Interviewer: What chemical problem does this site pose?

Designer: The target, the regulatory protein ArsR from Sinorhizobium medicae, presents helices on which aromatic and aliphatic side chains lie among charged ones. A binder has to cover the greasy surface while leaving those charges either paired or in water. Every structure and binding outcome here comes from computation, not measurement.

Interviewer: The target sequence is: MIENDIFKALADPTRRAIFEKLASGSMNASALRDGMHISQPAMSQHLHVLRDAKLVREERHGRFVNYEVDPEGLALIAGWLTKYRAYWPARIDALRDLLKDMGQ

The starting design, a three-helix minibinder of 81 residues, is: SSEEAKRKAIAGLSELIEQAYIMPAVIPRPDIKAILRQLLAKIQELKEIVKTNENPDKAEVANYLDQILSLSNQVFEKLDQ

In silico complex, binder last:
Amino acid sequence: MIENDIFKALADPTRRAIFEKLASGSMNASALRDGMHISQPAMSQHLHVLRDAKLVREERHGRFVNYEVDPEGLALIAGWLTKYRAYWPARIDALRDLLKDMGQ
Amino acid sequence: SSEEAKRKAIAGLSELIEQAYIMPAVIPRPDIKAILRQLLAKIQELKEIVKTNENPDKAEVANYLDQILSLSNQVFEKLDQ
């Protein structure tokens, strides 16, 4: 399921940091690694996971490759957030009932 | 049972925490990120209260849930803008 793919891709804190960096602007893999203390193969694997989830895409300028947030991924995230608009109030109401029973 | 309700409540709060961790990364809006940080902190605080107290103060718990709901609604209202 698309929602599960997005959750799995962003479950890793490094992948969340990568996605957040790209939300500020496109950059290459070397620039993404700056300050993250991960190897080049680890970065390549993270980008592969994010690309497969349609959260990032490659932007090609001749032989140079930049990464950017994928517009398709943004649309999927917007749909996901809309679906969960009713979810959170319902879950909070259920928690209210559970927590009332806890002290009885 | 009271212990079963505690387990279910902790599981429910943990689920909200997981979702709240993801939202700042996918919403490139500093105003919404600030609200999401407050939301996450409130959920984590309530989870800790529930974990460490057999009989948490009901007014305090209700206040936490009211704040969590209010912050959640603020996020979705701003996303509409």

The opening edit to the binder is Pro24His, in helix 1, where the proline has no lasting contact with the target. What happens?

Designer: It is predicted to improve binding, and this design becomes the current lead. The histidine makes no stable contact either, but its neighbours shift: binder Ile22 moves from target Leu10 to Trp80, and binder Val26 from target Phe19 to Leu10. Proline lacks a backbone hydrogen-bond donor, so replacing it may let the helix settle.

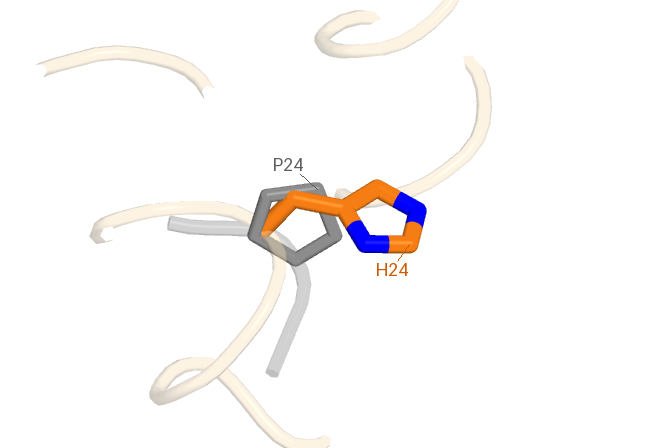
Pro24His, with no target residue near enough to draw; close-ups show old side chains in gray, new ones in orange and target residues in blue. Each close-up shows one of several predicted models, with close polar atoms joined by dashes; the description keeps to bonds found in a majority of the models.

Interviewer: Next is Lys6Asp/Met23Gly/Leu65Val. In helix 1, Lys6 touches target Met102, and Met23 target Trp80, Leu81 and Trp88. In helix 3, Leu65 meets target Ile92, Leu95 and Arg96.

Designer: That ranks lower and is dropped. Asp6 still reaches target Met102, but Gly23 only grazes target Trp80, and Val65 keeps just target Arg96. Lost hydrophobic packing is the likely cost, though no single edit can be blamed.

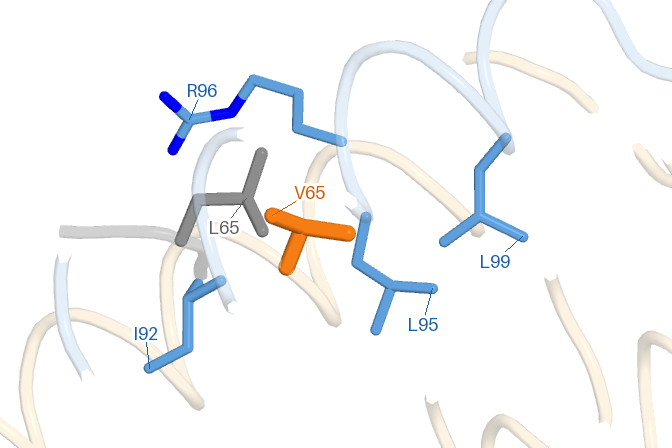
Leu65Val beside target Ile92, Leu95, Arg96 and Leu99.

Interviewer: What about Gln19Asn, in helix 1? The glutamine currently rests against target Tyr84.

Designer: The ranking hardly moves, so glutamine stays. Asparagine touches target Tyr84, Tyr87 and Trp88 and hydrogen-bonds to that tryptophan. Either amide seems to suit this aromatic patch.

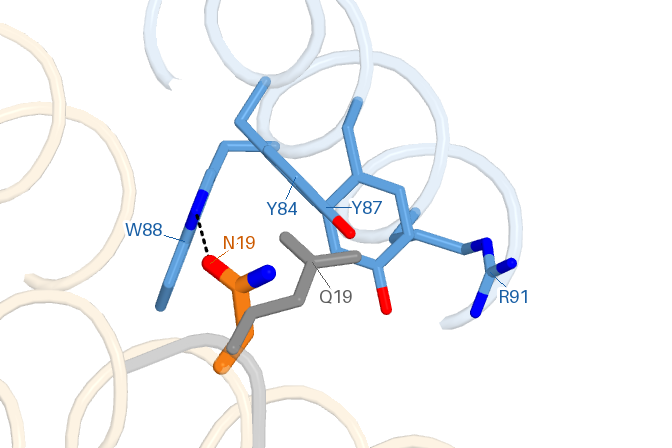
Gln19Asn among target Tyr84, Tyr87, Trp88 and Arg91.

Interviewer: Ser2Ala/Tyr21His also changes helix 1. Ser2 skims the target's end, Asp101 to Gln104, and Tyr21 has no regular partner.

Designer: The pair ranks higher and is carried forward. Ala2 lies against target Met102, and His21 against target Arg16. Binder Glu18 also gains target Phe7 and Ala11, and binder Ile22 regains target Leu10. Helix 1 may be seated better, but the two edits cannot be judged separately.

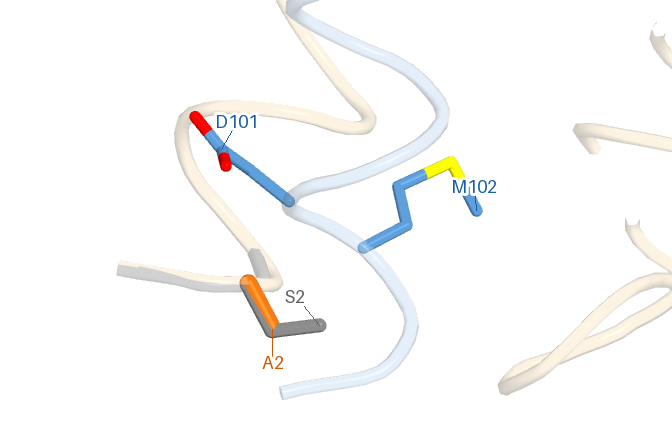
Ser2Ala near target Asp101 and Met102, with the old binder laid onto the new pose.

Interviewer: How does Ala9Ile fare? That helix 1 alanine touches target Leu99.

Designer: Predicted binding is about the same, and alanine remains. Isoleucine reaches target Leu95, Leu98 and Met102, while binder Val50 loses target Leu99 and Met102. The bulk appears to trade one contact for another.

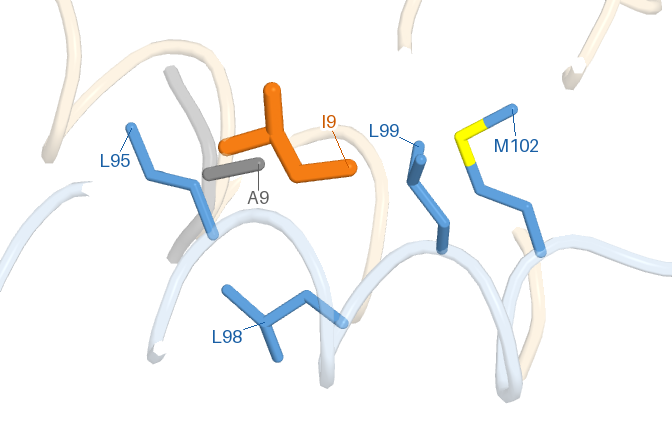
Ala9Ile with target Leu95, Leu98, Leu99 and Met102.

Interviewer: Then comes Val50Phe/Phe76Val. Val50, in helix 2, meets target Leu99 and Met102; Phe76, in helix 3, meets target Arg85 and Trp88.

Designer: It ranks level with the current lead, which stands. Phe50 keeps only target Met102, and Val76 sits against target Tyr84 and Arg85. Contacts come and go elsewhere, so opposing effects may cancel.

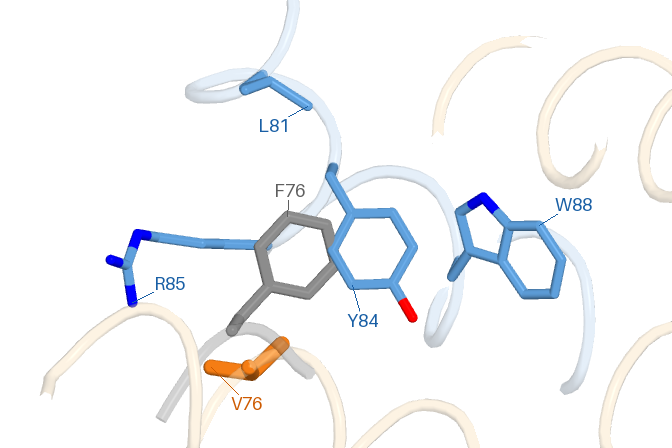
Phe76Val beside target Leu81, Tyr84, Arg85 and Trp88.

Interviewer: And Lys8Gly/His24Lys/Ile43Leu? In helix 1, Lys8 touches target Leu98, and His24 by now hydrogen-bonds to target Glu20. Ile43, in helix 2, contacts target Trp88.

Designer: Together they are predicted to improve binding, and all three enter the current lead. Gly8 and Lys24 only brush their respective target partners, Leu98 and Glu20, while Leu43 stays on target Trp88. The contacts do not explain the gain. Leucine might fit the ring better, but this round cannot show that.

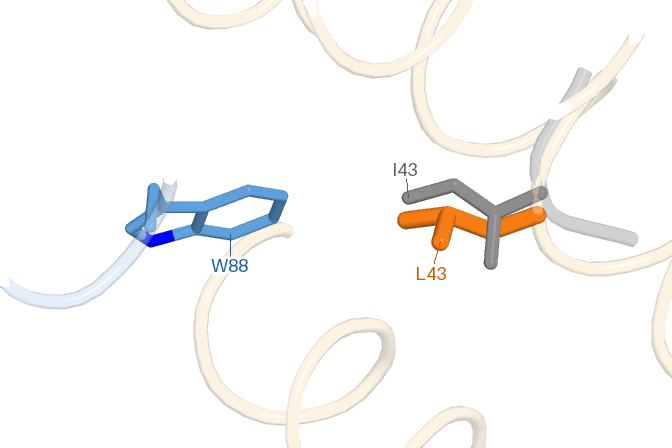
Ile43Leu against target Trp88.

Interviewer: Next is Ala5Met/Leu46Ile. Ala5, in helix 1, lies on target Leu98 and Asp101; Leu46, in helix 2, just reaches target Leu99.

Designer: There is no real change in rank, and neither is kept. Met5 adds target Met102, Ile46 has no dependable contact, and binder Leu65 loses target Ile92. Any benefit from the longer side chain may be offset.

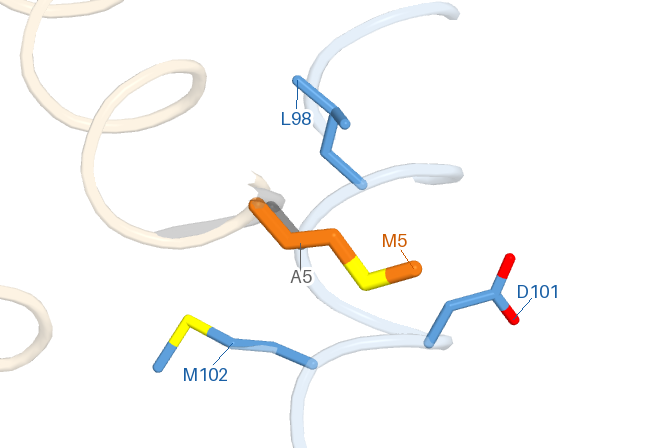
Ala5Met with target Leu98, Asp101 and Met102.

Interviewer: What of Leu46Ile/Lys58Gln/Ala62Glu? All start with faint contacts: Leu46 with target Leu99 and, in helix 3, Lys58 with target Lys100 and Gln104, and Ala62 with target Arg96.

Designer: The result is roughly a tie, so the current lead holds. Gln58 hydrogen-bonds to the backbone of target Leu99, Glu62 forms a salt bridge with target Arg96, and Ile46 again lacks a partner. Such polar pairs may only repay the cost of displacing water.

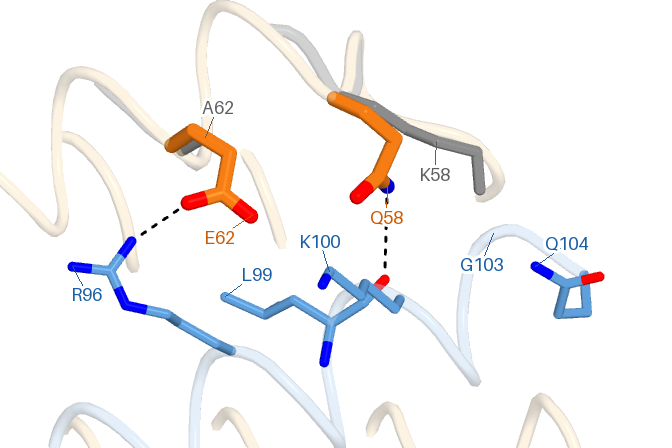
Lys58Gln/Ala62Glu near target Arg96, Leu99, Lys100 and Gln104.

Interviewer: Leu65Phe replaces the helix 3 leucine that lies on target Ile92, Leu95 and Arg96. What follows?

Designer: It ranks about equally and is left out. The ring keeps target Leu95 and Arg96 and exchanges Ile92 for Leu99. Either large hydrophobic residue can apparently cover this stretch.

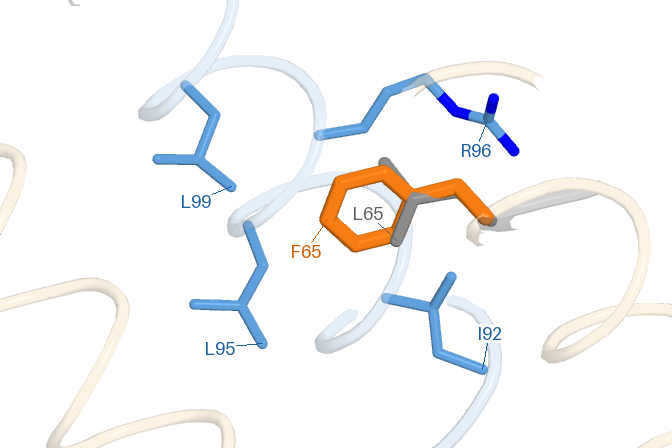
Leu65Phe among target Ile92, Leu95, Arg96 and Leu99.

Interviewer: Ala9Leu returns to the alanine on target Leu99.

Designer: Predicted binding is essentially unchanged, so alanine stays. Leucine contacts target Leu95 and Leu98, while binder Val50 loses target Leu99 and Met102. As with isoleucine, a larger side chain seems to displace a neighbour.

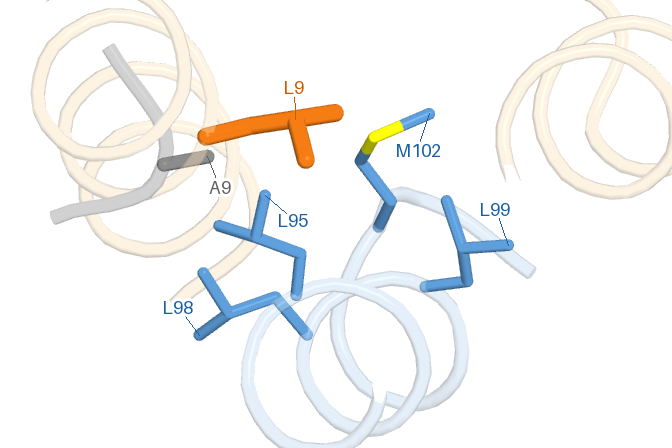
Ala9Leu with target Leu95, Leu98, Leu99 and Met102.

Interviewer: Now Ala25Pro/Asp66Leu. Ala25, in helix 1, touches target Arg16 and Glu20; Asp66, in helix 3, has a salt bridge with target Arg96.

Designer: This is predicted to impair binding severely, and it is discarded. Pro25 keeps both contacts, but Leu66 makes none, and binder Leu65 loses target Ile92. Proline may strain the helix, and leucine cannot pair with arginine's charge. Either or both could be responsible.

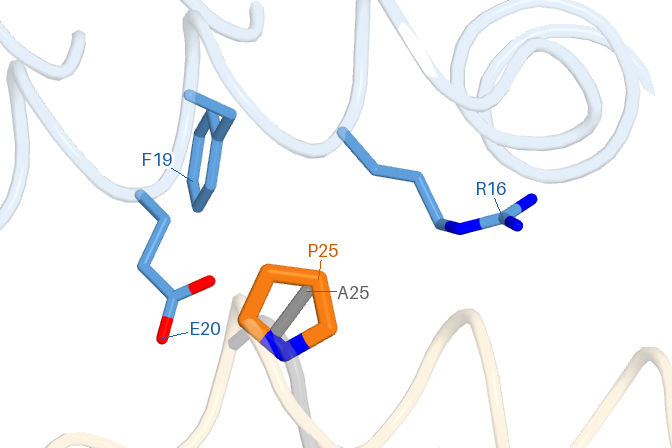
Ala25Pro beside target Arg16, Phe19 and Glu20.

Interviewer: What does Leu69Gly do? That helix 3 leucine covers target Pro89 and Ile92.

Designer: It leaves the rank about where it was and is not adopted. Glycine retains only a trace of contact with target Ile92, which suggests the leucine's packing contributes little.

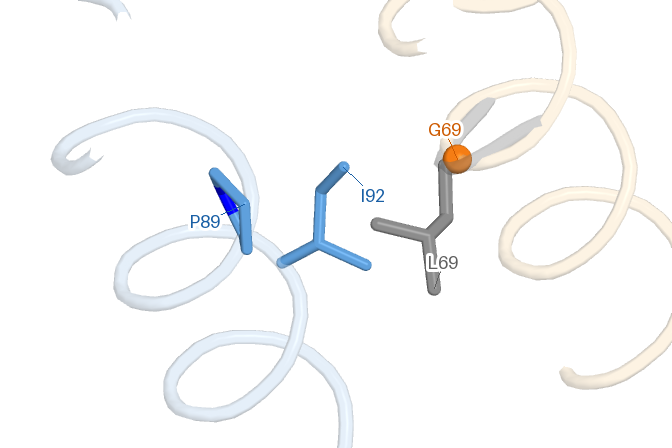
Leu69Gly near target Pro89 and Ile92.

Interviewer: And Asn73Ser, at a helix 3 position with no persistent target contact?

Designer: The two designs rank alike, and asparagine remains. Serine finds no partner either, so the position probably matters little to the interface.

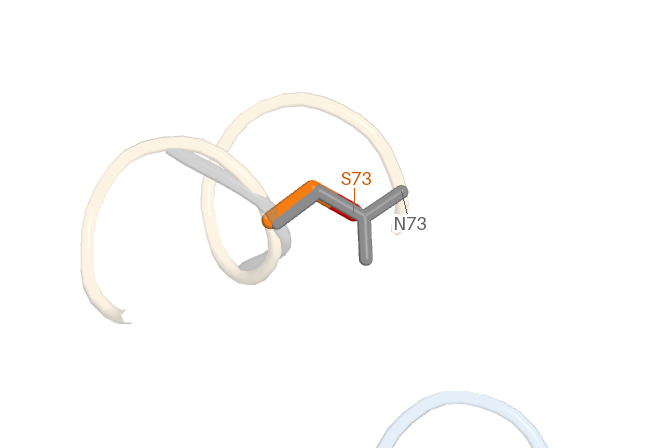
Asn73Ser, with no target residue close enough to draw.

Interviewer: Leu43Ile/Leu46Ala alters helix 2, where Leu43 meets target Trp88 and Leu46 grazes target Leu99.

Designer: That comes out even, leaving the current lead in place. Ile43 still meets target Trp88, and Ala46 is out of contact. Restoring isoleucine has no evident cost here, which cautions against crediting Leu43 alone for the earlier gain.

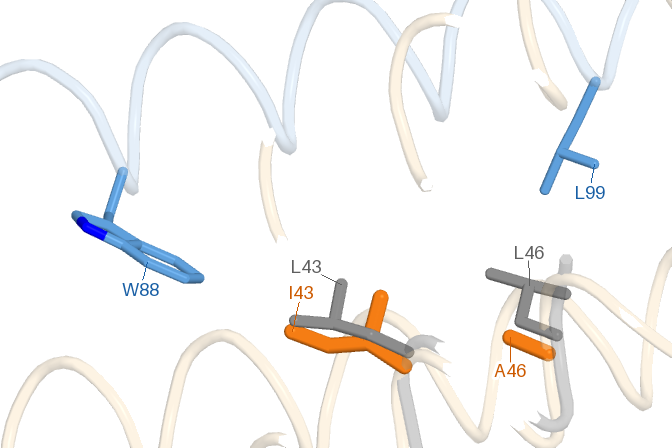
Leu43Ile/Leu46Ala with target Trp88 and Leu99.

Interviewer: Next is Leu16Val/Lys33Arg. Leu16, in helix 1, lies against target Trp88 and Arg91; Lys33, in helix 2, forms a salt bridge with target Glu20.

Designer: It ranks far lower and is dropped. Arg33 preserves the bridge, but Val16 keeps only target Trp88. Binder Leu43 loses that tryptophan, and binder Leu65 loses target Ile92 and Leu95. The shorter, beta-branched valine may loosen the central packing, although the arginine cannot be cleared.

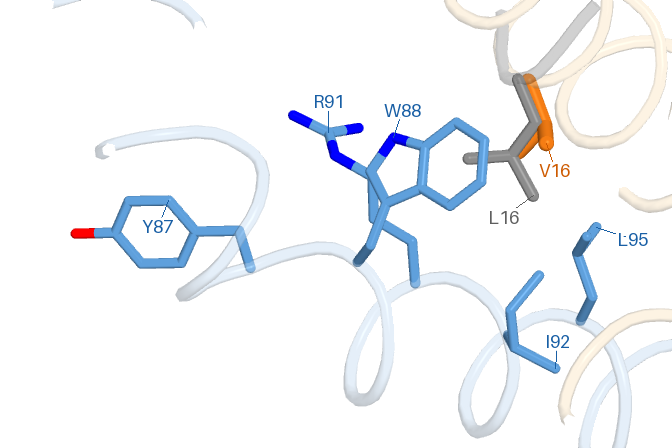
Leu16Val among target Tyr87, Trp88, Arg91, Ile92 and Leu95.

Interviewer: How about Ser72Tyr? The serine, in helix 3, touches target Trp88.

Designer: Little changes in predicted binding, so serine stays. Tyrosine contacts target Arg85 and Trp88 and hydrogen-bonds to the backbone of target Tyr84 and Arg85. Binder Phe76, however, loses its contact with target Tyr84 and its backbone hydrogen bond to target Arg85, so this looks like an exchange.

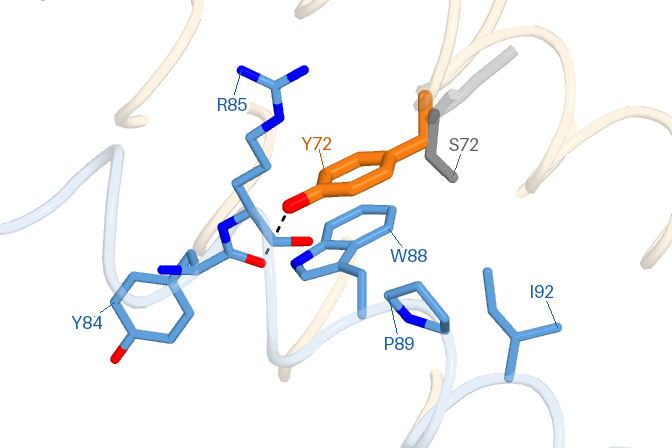
Ser72Tyr beside target Tyr84, Arg85 and Trp88.

Interviewer: Then Ala2Ser/Ala9Ile/Leu69Ala. Ala2 now lightly touches target Met102 and Gln104, Ala9 meets target Leu99, and Leu69 target Pro89 and Ile92.

Designer: The rank is similar, and none is retained. Ser2 contacts target Met102 and hydrogen-bonds to the backbone of target Gly103. Ile9 reaches target Leu98 and Met102, and Ala69 keeps target Ile92. Binder Val50 again loses its contacts, perhaps offsetting the additions.

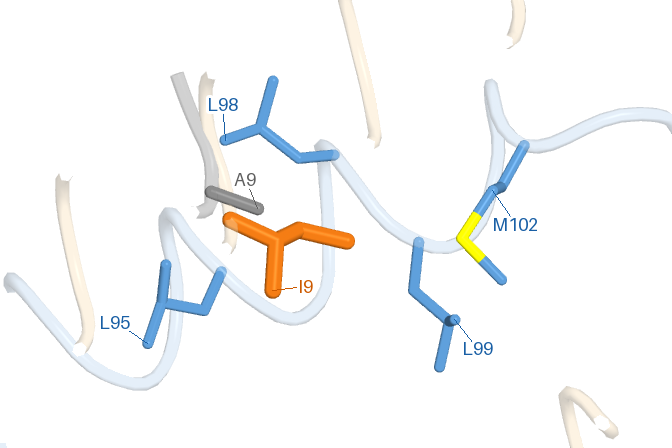
Ala9Ile near target Leu95, Leu98, Leu99 and Met102.

Interviewer: And Ala2Ser/Leu69Phe, starting from the same light contact with target Met102 and Gln104, and the same packing against target Pro89 and Ile92?

Designer: It is predicted neither to improve nor to impair binding appreciably, so the current lead stands. Ser2 hydrogen-bonds to the backbone of target Gly103, and Phe69 covers what leucine did. Position 69 seems indifferent to size, from glycine to phenylalanine.

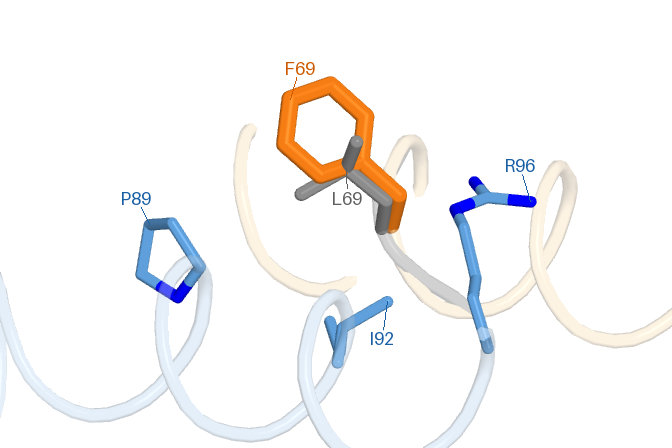
Leu69Phe with target Pro89, Ile92 and Arg96.

Interviewer: Which design is best overall?

Designer: The one carrying Ser2Ala/Lys8Gly/Tyr21His/Pro24Lys/Ile43Leu. It ranks far higher than the start, and its interface is predicted with confidence. Its sequence is: SAEEAKRGAIAGLSELIEQAHIMKAVIPRPDIKAILRQLLAKLQELKEIVKTNENPDKAEVANYLDQILSLSNQVFEKLDQ

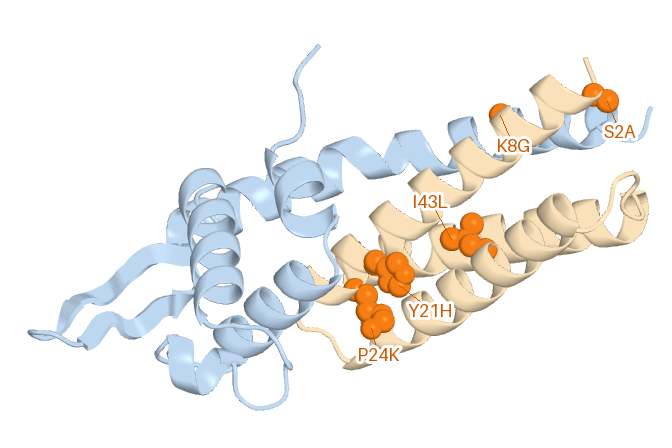
The final complex, with the target in pale blue, the binder in pale orange and side chains that differ from the start as orange spheres.

Interviewer: What does this target want from a binder?

Designer: The predictions favor hydrophobic side chains around target Trp88, supplied by binder Leu16, Met23, Leu39, Leu43 and Phe76. They also favor leucine or phenylalanine at binder position 65, over target Leu95 and Arg96. Binder Ile22 and Val26 extend the nonpolar surface toward target Phe7, Leu10 and Phe19, and either amide at binder position 19 suits the aromatic patch.

Around that core, the modelled charges are complementary. Binder Glu15, Asp66 and Asp80 pair with target Arg91, Arg96 and Arg85 respectively, and binder Lys33 pairs with target Glu20, though no round isolates their worth.

On the binder, the predictions favor avoiding proline at 24. They also caution against proline at 25, shortening Leu16, Met23 or Leu65, and removing the charge at 66, although those warnings all come from combined edits. Extra bulk at 9, 69 or 72 and extra polar bonds at the edges bring no clear predicted gain, so preserving the central packing and a regular helix 1 appears to matter more than adding contacts.